# Editing an antibody against a PemK/MazF family toxin

The target is a PemK/MazF family toxin, or possibly one domain of it, from a type II toxin-antitoxin system of Neglectibacter timonensis.

Target sequence: MIDVTIQTGDMYWCDLGAGGDSDKIRKMRPVIVVKCEQNSTLAHVVPLTGNPHKPRNLRHITIMGYGLHKPSTTLIEQVCLVEKASLNGRIGSIRGTEELEQILTCLAQYFSPDAA

The site centers on a helical stretch from E98 to Q109, flanked by a loop around L58, a strand bearing T62 and a tail around D114. The binder is an antibody Fv, numbered sequentially along each chain.

Starting design: VH: QVQLQESGPGLVKPSETLSLTCTVSGGSISSSNVLEGWIRQPPGKGLEWIGSIDHRGSTNYNPSLKSRVTISVDTSKNQFSLKMNSMTAADTAVYYCARILLLGLSPNGKRIIGWVAYWGQGTLVTVSS VL: QSALTQPPSVSGAPGQRVAISCTGSSALISSRVLVHWYQQLPRTAPKLLIYGISLRRSGVPDRFSGSQSGTSASLVITGLQPEDEADYFCQSNDRNTNAIVFGTGTKVTVL

Predicted structure:
Amino acid sequence: MIDVTIQTGDMYWCDLGAGGDSDKIRKMRPVIVVKCEQNSTLAHVVPLTGNPHKPRNLRHITIMGYGLHKPSTTLIEQVCLVEKASLNGRIGSIRGTEELEQILTCLAQYFSPDAA
Amino acid sequence: QVQLQESGPGLVKPSETLSLTCTVSGGSISSSNVLEGWIRQPPGKGLEWIGSIDHRGSTNYNPSLKSRVTISVDTSKNQFSLKMNSMTAADTAVYYCARILLLGLSPNGKRIIGWVAYWGQGTLVTVSS
Amino acid sequence: QSALTQPPSVSGAPGQRVAISCTGSSALISSRVLVHWYQQLPRTAPKLLIYGISLRRSGVPDRFSGSQSGTSASLVITGLQPEDEADYFCQSNDRNTNAIVFGTGTKVTVL
């Protein structure tokens, strides 16, 4: 029973091509679970890309290893809600790592208002 | 799991130069996600950041100490070091090496500093004749 | 001269709540400048307790919590335990200079 073990920091393949959003990252992509509740069918995930961009959103953290085949950069601005059932094929986990601390902090700051 | 260990002399004569080395294990000093740094604490007192260095060798120093501090890296040994000139009794302190996490870059290209994720055990340095 | 100011000491009986304030200029504490907290047990190195205002490091009990409002941050310990007796430091990064700045430190005494 795989679904009882989804935790923050776990990484899965997830099909992000459904939904028709033209600016949204698409295709089957690695994602990091950043929030999920045991009694919900839903999880919040951050997609990863192997094609790092010139810095436009500069709160991107790049991770390597943990079951990933190549350096993979978080797209924290594209955090999204998915069904847990759409999390296909576990890649690995960054649970308990400094990378997860950095990613969660960058995610929180992305939504923080600027101070005057 | 990242570990940091200070090494160097525990006693330094006044006006001489302190030289400390930090050896990092369980993590690379070549990572672009971190800074390596030095922090000190005089006995019974608070914490004072001395300076930090990134994976490319770029440094940032506490302005009050900048004129006498040099931090450097040796990537082949996964080590970084502190040299502090002109030591006085006021410099007696526990010296910690530290790993500082970054939170990416600001729009103007400055590194966004996070927090000290890992500390060495500390080494007491006494400045005495 | 940028400074993060904390009370020198706070105390409480086991089971009680204590709060530690950390105040500074807007260059040191604001919505853009996060505060982190460290615990230093006697004769040991500091260790990270709370990062990014309110996130607990792995292994830190949930009786420790952090918050931030305006130019002030707070660390709260509920259900105070004897092992919580330690020095506590806040830390931030000066928005203008990128210097790492530690608070003046607070000794927590468990009565």

All structures and rankings here come from computation, so every effect on binding is a prediction that no experiment has checked.

## Heavy-chain L to M at position 105

What happens when methionine replaces heavy-chain L105, a CDR-H3 residue that packs against target L58 and shares a backbone hydrogen bond with it?

The mutant ranks about the same, and the starting design remains the running best. Methionine only grazes target N57, L58 and R59, suggesting that leucine's closer contact contributes little.

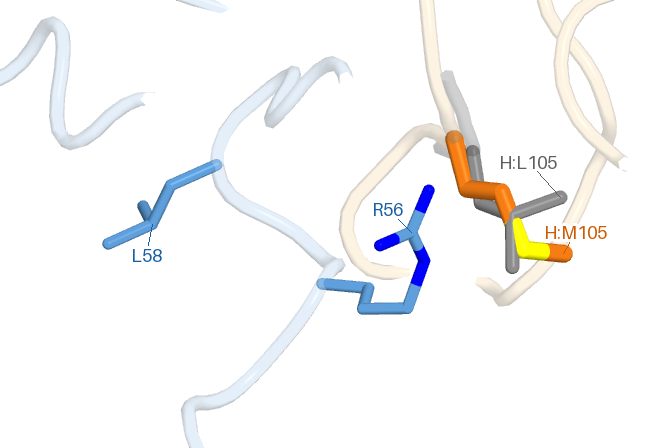
Heavy-chain L to M at position 105 near target R56 and L58, with the old side chain gray, the new one orange and target residues blue. In every panel, a dashed line is a polar contact in that particular model; only those that persist from model to model count as bonds in the text.

## Heavy-chain W to N at position 115

Heavy-chain W115, in CDR-H3, rests against E101 and T105 on the target helix. How does asparagine fare there?

It ranks worse and is dropped. No reliable pose emerges, but a small amide probably cannot cover the surface that tryptophan's broad rings do.

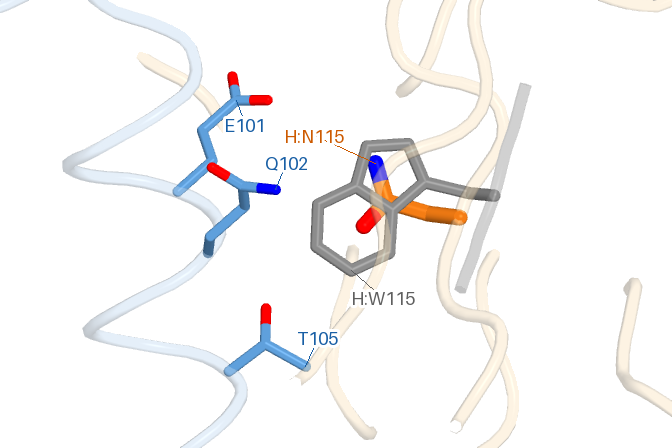
Heavy-chain W to N at position 115, with target E101, Q102 and T105.

## Heavy-chain L to H at position 105

What if histidine takes over from heavy-chain L105 against target L58?

The ranking holds level, so leucine stays. Histidine merely brushes target L58 and R59, again implying that a snug fit matters little here.

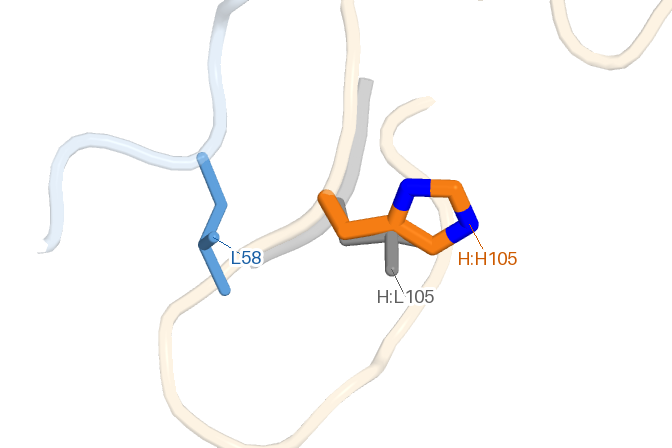
Heavy-chain L to H at position 105, with target L58.

## Heavy-chain W to Y at position 115

How does tyrosine compare with heavy-chain W115 over target E101 and T105?

This mutant ranks worse and is set aside, its placement uncertain. An aromatic ring alone seems insufficient; tryptophan's size and shape may be what counts.

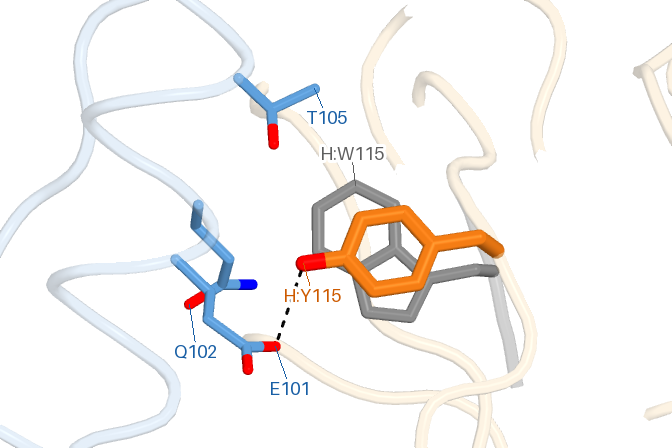
Heavy-chain W to Y at position 115, with target E101, Q102 and T105.

## Heavy-chain S to T at position 106 and W to S at position 115

In CDR-H3, heavy-chain S106 skims target L58, while W115 lies on E101 and T105. What comes of making them threonine and serine, respectively?

The pair ranks worse, without a dependable pose, and neither edit is kept. Losing tryptophan is the likelier cause, given its other replacements, though threonine is not tested alone.

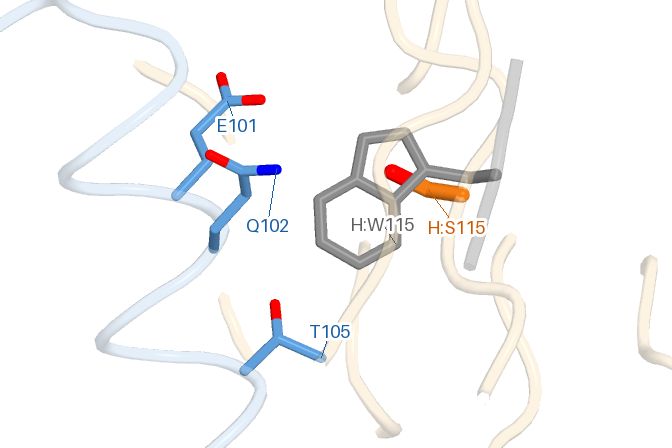
Heavy-chain W to S at position 115, with target E101, Q102 and T105.

## Light-chain L to Y at position 55

Light-chain L55, in CDR-L2, hardly reaches target T105. What does tyrosine do in its place?

The ranking is essentially unchanged, and leucine remains. Tyrosine makes only glancing contact with target A108. Elsewhere, heavy-chain Y118 gains a hydrogen bond to target E98, with no evident net benefit.

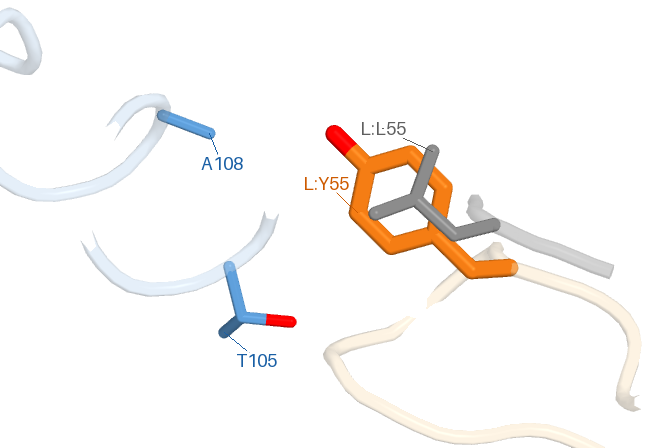
Light-chain L to Y at position 55, with target T105 and A108.

## Heavy-chain L to Y at position 105 and light-chain Y to E at position 51

Heavy-chain L105 contacts target L58, and light-chain Y51, a framework residue, packs against target E101. What if the first becomes tyrosine and the second glutamate?

The mutant ranks far worse and is discarded. The model cannot place it confidently. Glutamate may be repelled by E101, but the bulkier residue at heavy-chain 105 could share the blame.

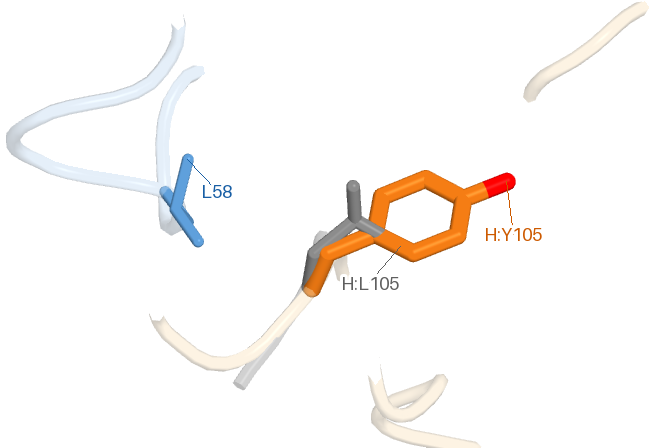
Heavy-chain L to Y at position 105, laid onto the earlier design's pose, with target L58.

## Heavy-chain N to K at position 33

Heavy-chain N33, in CDR-H1, hydrogen-bonds to the backbone of target T62 and uses its own backbone to bond with Q102. How does lysine do?

It ranks far worse, so asparagine stays. With no trustworthy pose, the reason is an inference: a long, charged side chain probably cannot fit where a short amide links the strand and helix.

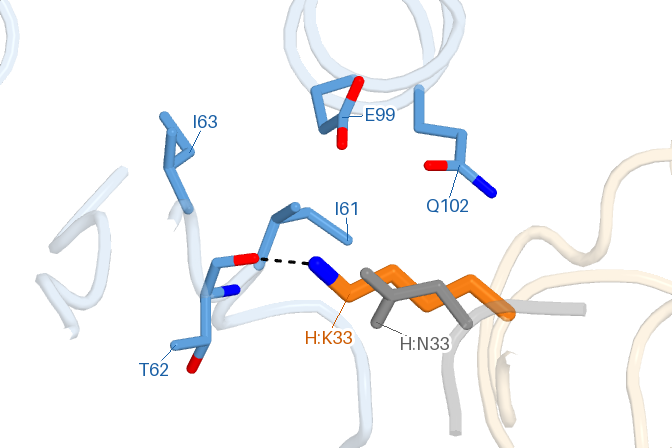
Heavy-chain N to K at position 33, with target I61, T62, I63, E99 and Q102.

## Heavy-chain I to F at position 112 and light-chain R to N at position 57

Heavy-chain I112, in CDR-H3, grazes target Q109, and light-chain R57, in CDR-L2, forms a salt bridge with target E101. What follows when they become phenylalanine and asparagine, respectively?

Together they rank far worse, leaving the pose unresolved and the starting design in place. Neutral asparagine cannot supply the salt bridge, and phenylalanine might crowd its neighbors; the two effects cannot be separated.

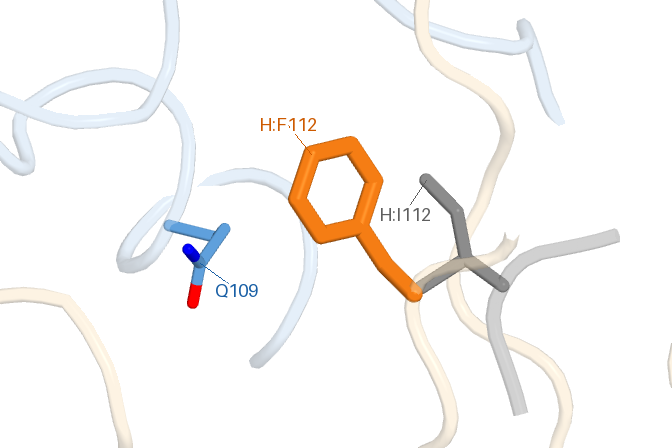
Heavy-chain I to F at position 112, with target Q109.

## Heavy-chain P to E at position 107 and light-chain R to Q at position 32

Heavy-chain P107, in CDR-H3, brushes target L58. Light-chain R32, in CDR-L1, packs against target D114 and forms a salt bridge with it. What is the effect of glutamate for the proline and glutamine for the arginine?

This mutant ranks better and becomes the running best, carrying both edits forward. Glutamine hydrogen-bonds to the backbone of target P113 and rests on A115, while glutamate finds no lasting contact. Heavy-chain L105 gains a backbone hydrogen bond with target R59. Replacing proline may let CDR-H3 settle differently, or glutamine may suit the tail, but neither edit can be credited alone.

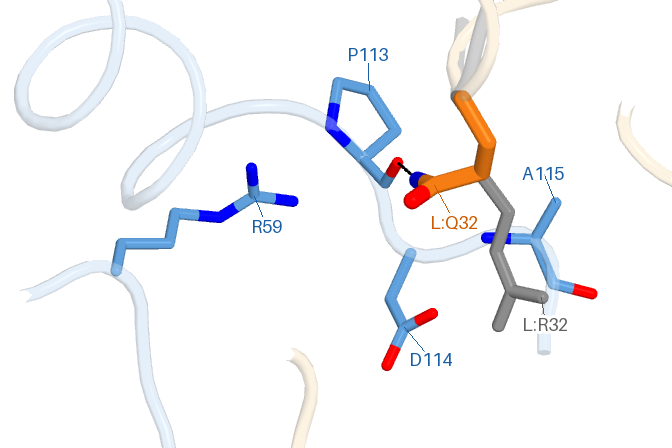
Light-chain R to Q at position 32, with target R59, P113, D114 and A115.

## Light-chain S to D at position 31

In the running best, light-chain S31 of CDR-L1 lightly touches target Q109. How does aspartate compare?

It ranks worse and is not retained. Aspartate skims target Q109 and P113, contacts that do not explain the decline. Its negative charge may be unwelcome near the tail's backbone carbonyls and D114.

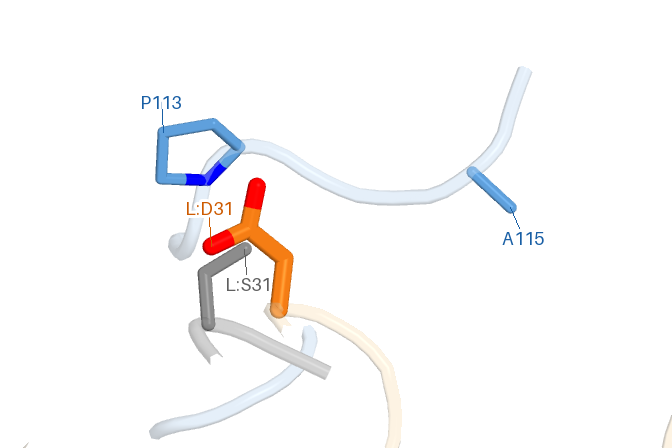
Light-chain S to D at position 31, with target P113 and A115.

## Light-chain L to F at position 55

Light-chain L55 still has only faint contact with target T105. What about phenylalanine?

The mutant ranks better and takes over as the running best. The ring packs against target A108, and heavy-chain Y118 gains a hydrogen bond to target E98. That bond also appeared with tyrosine, so the nonpolar packing is the more plausible explanation. Tyrosine's hydroxyl may hinder such a fit, although it was tried in an earlier design.

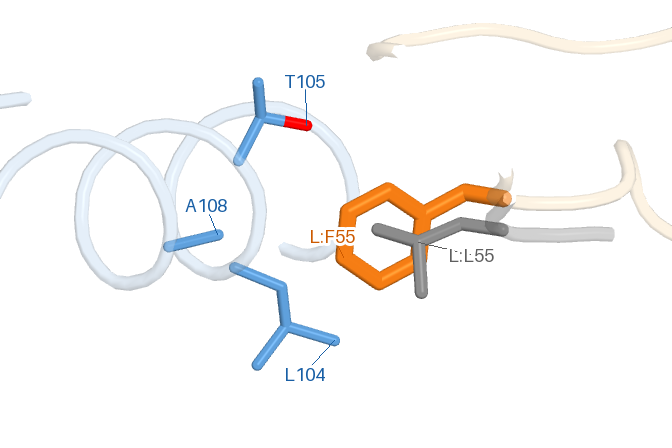
Light-chain L to F at position 55, with target L104, T105 and A108.

## Heavy-chain S to D at position 106

Heavy-chain S106 sits at the fringe of target L58. What changes with aspartate?

The ranking hardly moves, and serine stays. Aspartate touches L58 just as lightly, so its charge probably remains exposed to water.

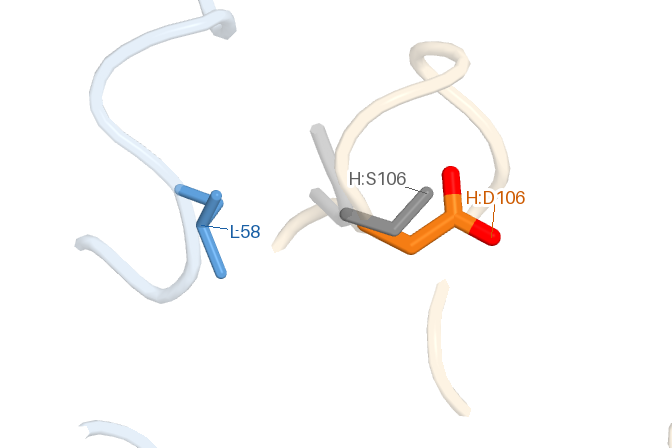
Heavy-chain S to D at position 106, with target L58.

## Light-chain Q to G at position 32

Light-chain Q32 now packs against target D114. What happens when glycine removes its side chain?

The mutant ranks about level, and glutamine is retained. Glycine barely reaches target Q109, and light-chain R57 loses its packing against target E101. The glutamine side chain therefore appears dispensable.

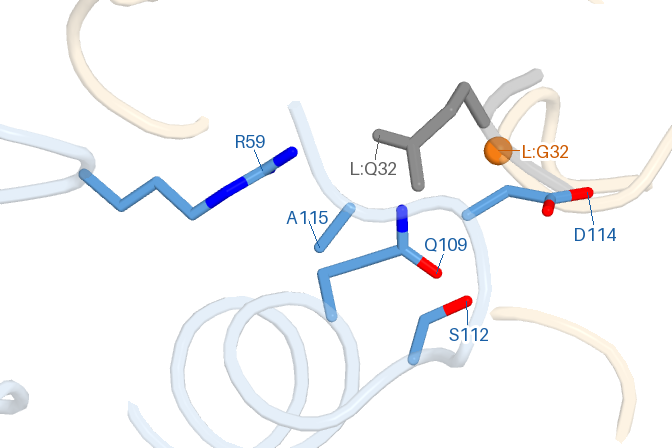
Light-chain Q to G at position 32, with target R59, Q109, S112, D114 and A115.

## Heavy-chain Y to F at position 118

Heavy-chain Y118, in CDR-H3, both packs against target E98 and hydrogen-bonds to it. How does phenylalanine, which lacks the hydroxyl, perform?

It ranks about the same, leaving the running best unchanged. The ring still lies against E98, so the lost hydrogen bond seems to be worth little.

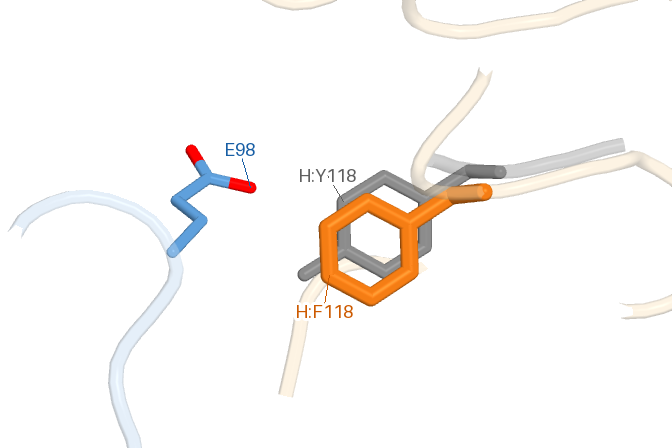
Heavy-chain Y to F at position 118, with target E98.

## Heavy-chain A to S at position 117

Heavy-chain A117, in CDR-H3, has no consistent contact with the target. What does serine do here?

This mutant ranks far better and is the new running best. Serine hydrogen-bonds to target E98 and packs against it, and heavy-chain R99 gains packing there too. Meanwhile, heavy-chain Y118 loses its hydrogen bond to E98, and light-chain R57 its packing on E101. The short side chain probably holds a hydroxyl just where the carboxylate can use it, seating E98 more snugly.

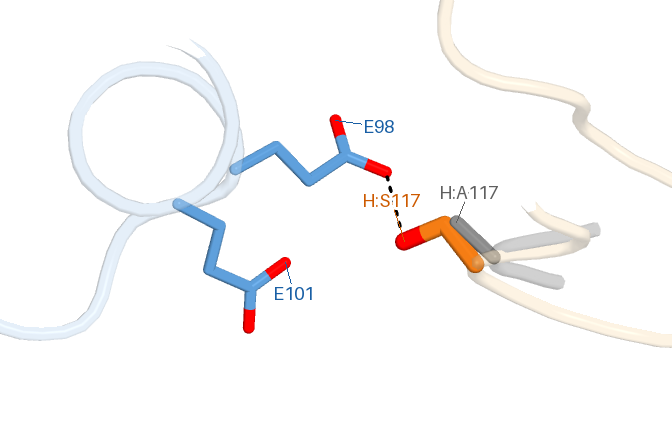
Heavy-chain A to S at position 117, with target E98 and E101.

## Heavy-chain L to Q at position 101 and light-chain G to S at position 52

Heavy-chain L101, in CDR-H3, packs against target E98 and Q102, while light-chain G52, in CDR-L2, just meets target T105. How do glutamine and serine, respectively, fare?

They rank far worse, yield no convincing pose and are dropped. Glutamine may spoil nonpolar packing along the target's side chains, or serine may lack room beside the helix. Either could be responsible.

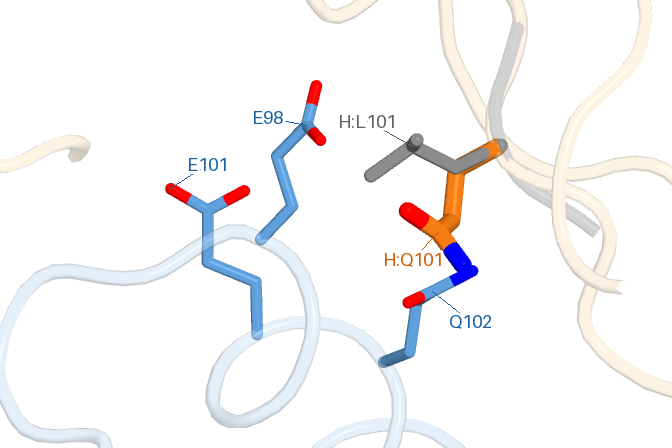
Heavy-chain L to Q at position 101, laid onto the earlier design's pose, with target E98, E101 and Q102.

## The resulting design

The overall best carries heavy-chain P to E at position 107 and A to S at position 117, with light-chain R to Q at position 32 and L to F at position 55. It ranks far better than the start, and its predicted interface is confident.

Final design: VH: QVQLQESGPGLVKPSETLSLTCTVSGGSISSSNVLEGWIRQPPGKGLEWIGSIDHRGSTNYNPSLKSRVTISVDTSKNQFSLKMNSMTAADTAVYYCARILLLGLSENGKRIIGWVSYWGQGTLVTVSS VL: QSALTQPPSVSGAPGQRVAISCTGSSALISSQVLVHWYQQLPRTAPKLLIYGISFRRSGVPDRFSGSQSGTSASLVITGLQPEDEADYFCQSNDRNTNAIVFGTGTKVTVL

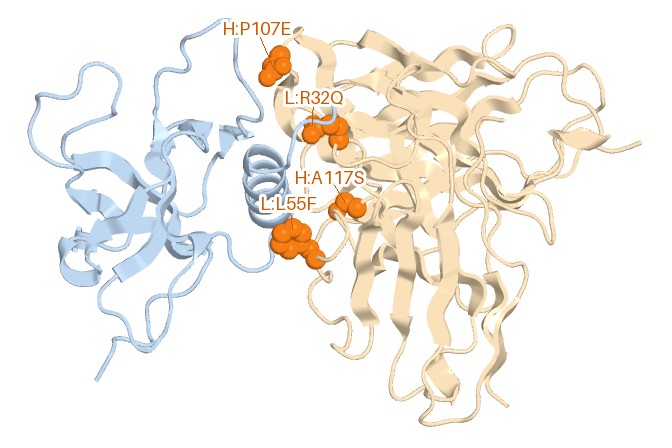
The whole final complex, with the target pale blue, the binder pale orange and side chains that differ from the start as orange spheres.

## What this target wants from a binder

The predictions favor a close fit along the target helix. Target E98 takes a salt bridge from heavy-chain R99 and a hydrogen bond from a small hydroxyl residue, heavy-chain S117. Target E101 pairs with positively charged light-chain R57 and packs against light-chain Y51.

Nonpolar side chains cover much of the remaining helix: heavy-chain W115 on E101 and T105, heavy-chain L101 and L103 around Q102, and light-chain F55 on L104 and A108. The short amide of heavy-chain N33 reaches the target's T62 backbone. At the edges, heavy-chain 105 and 106 and light-chain 32 tolerate some variety.

The predictions disfavor shrinking heavy-chain W115, lysine at heavy-chain 33 and aspartate at light-chain 31. They also suggest caution with heavy-chain L101 and I112 and light-chain Y51, G52 and R57, although those were changed only in pairs.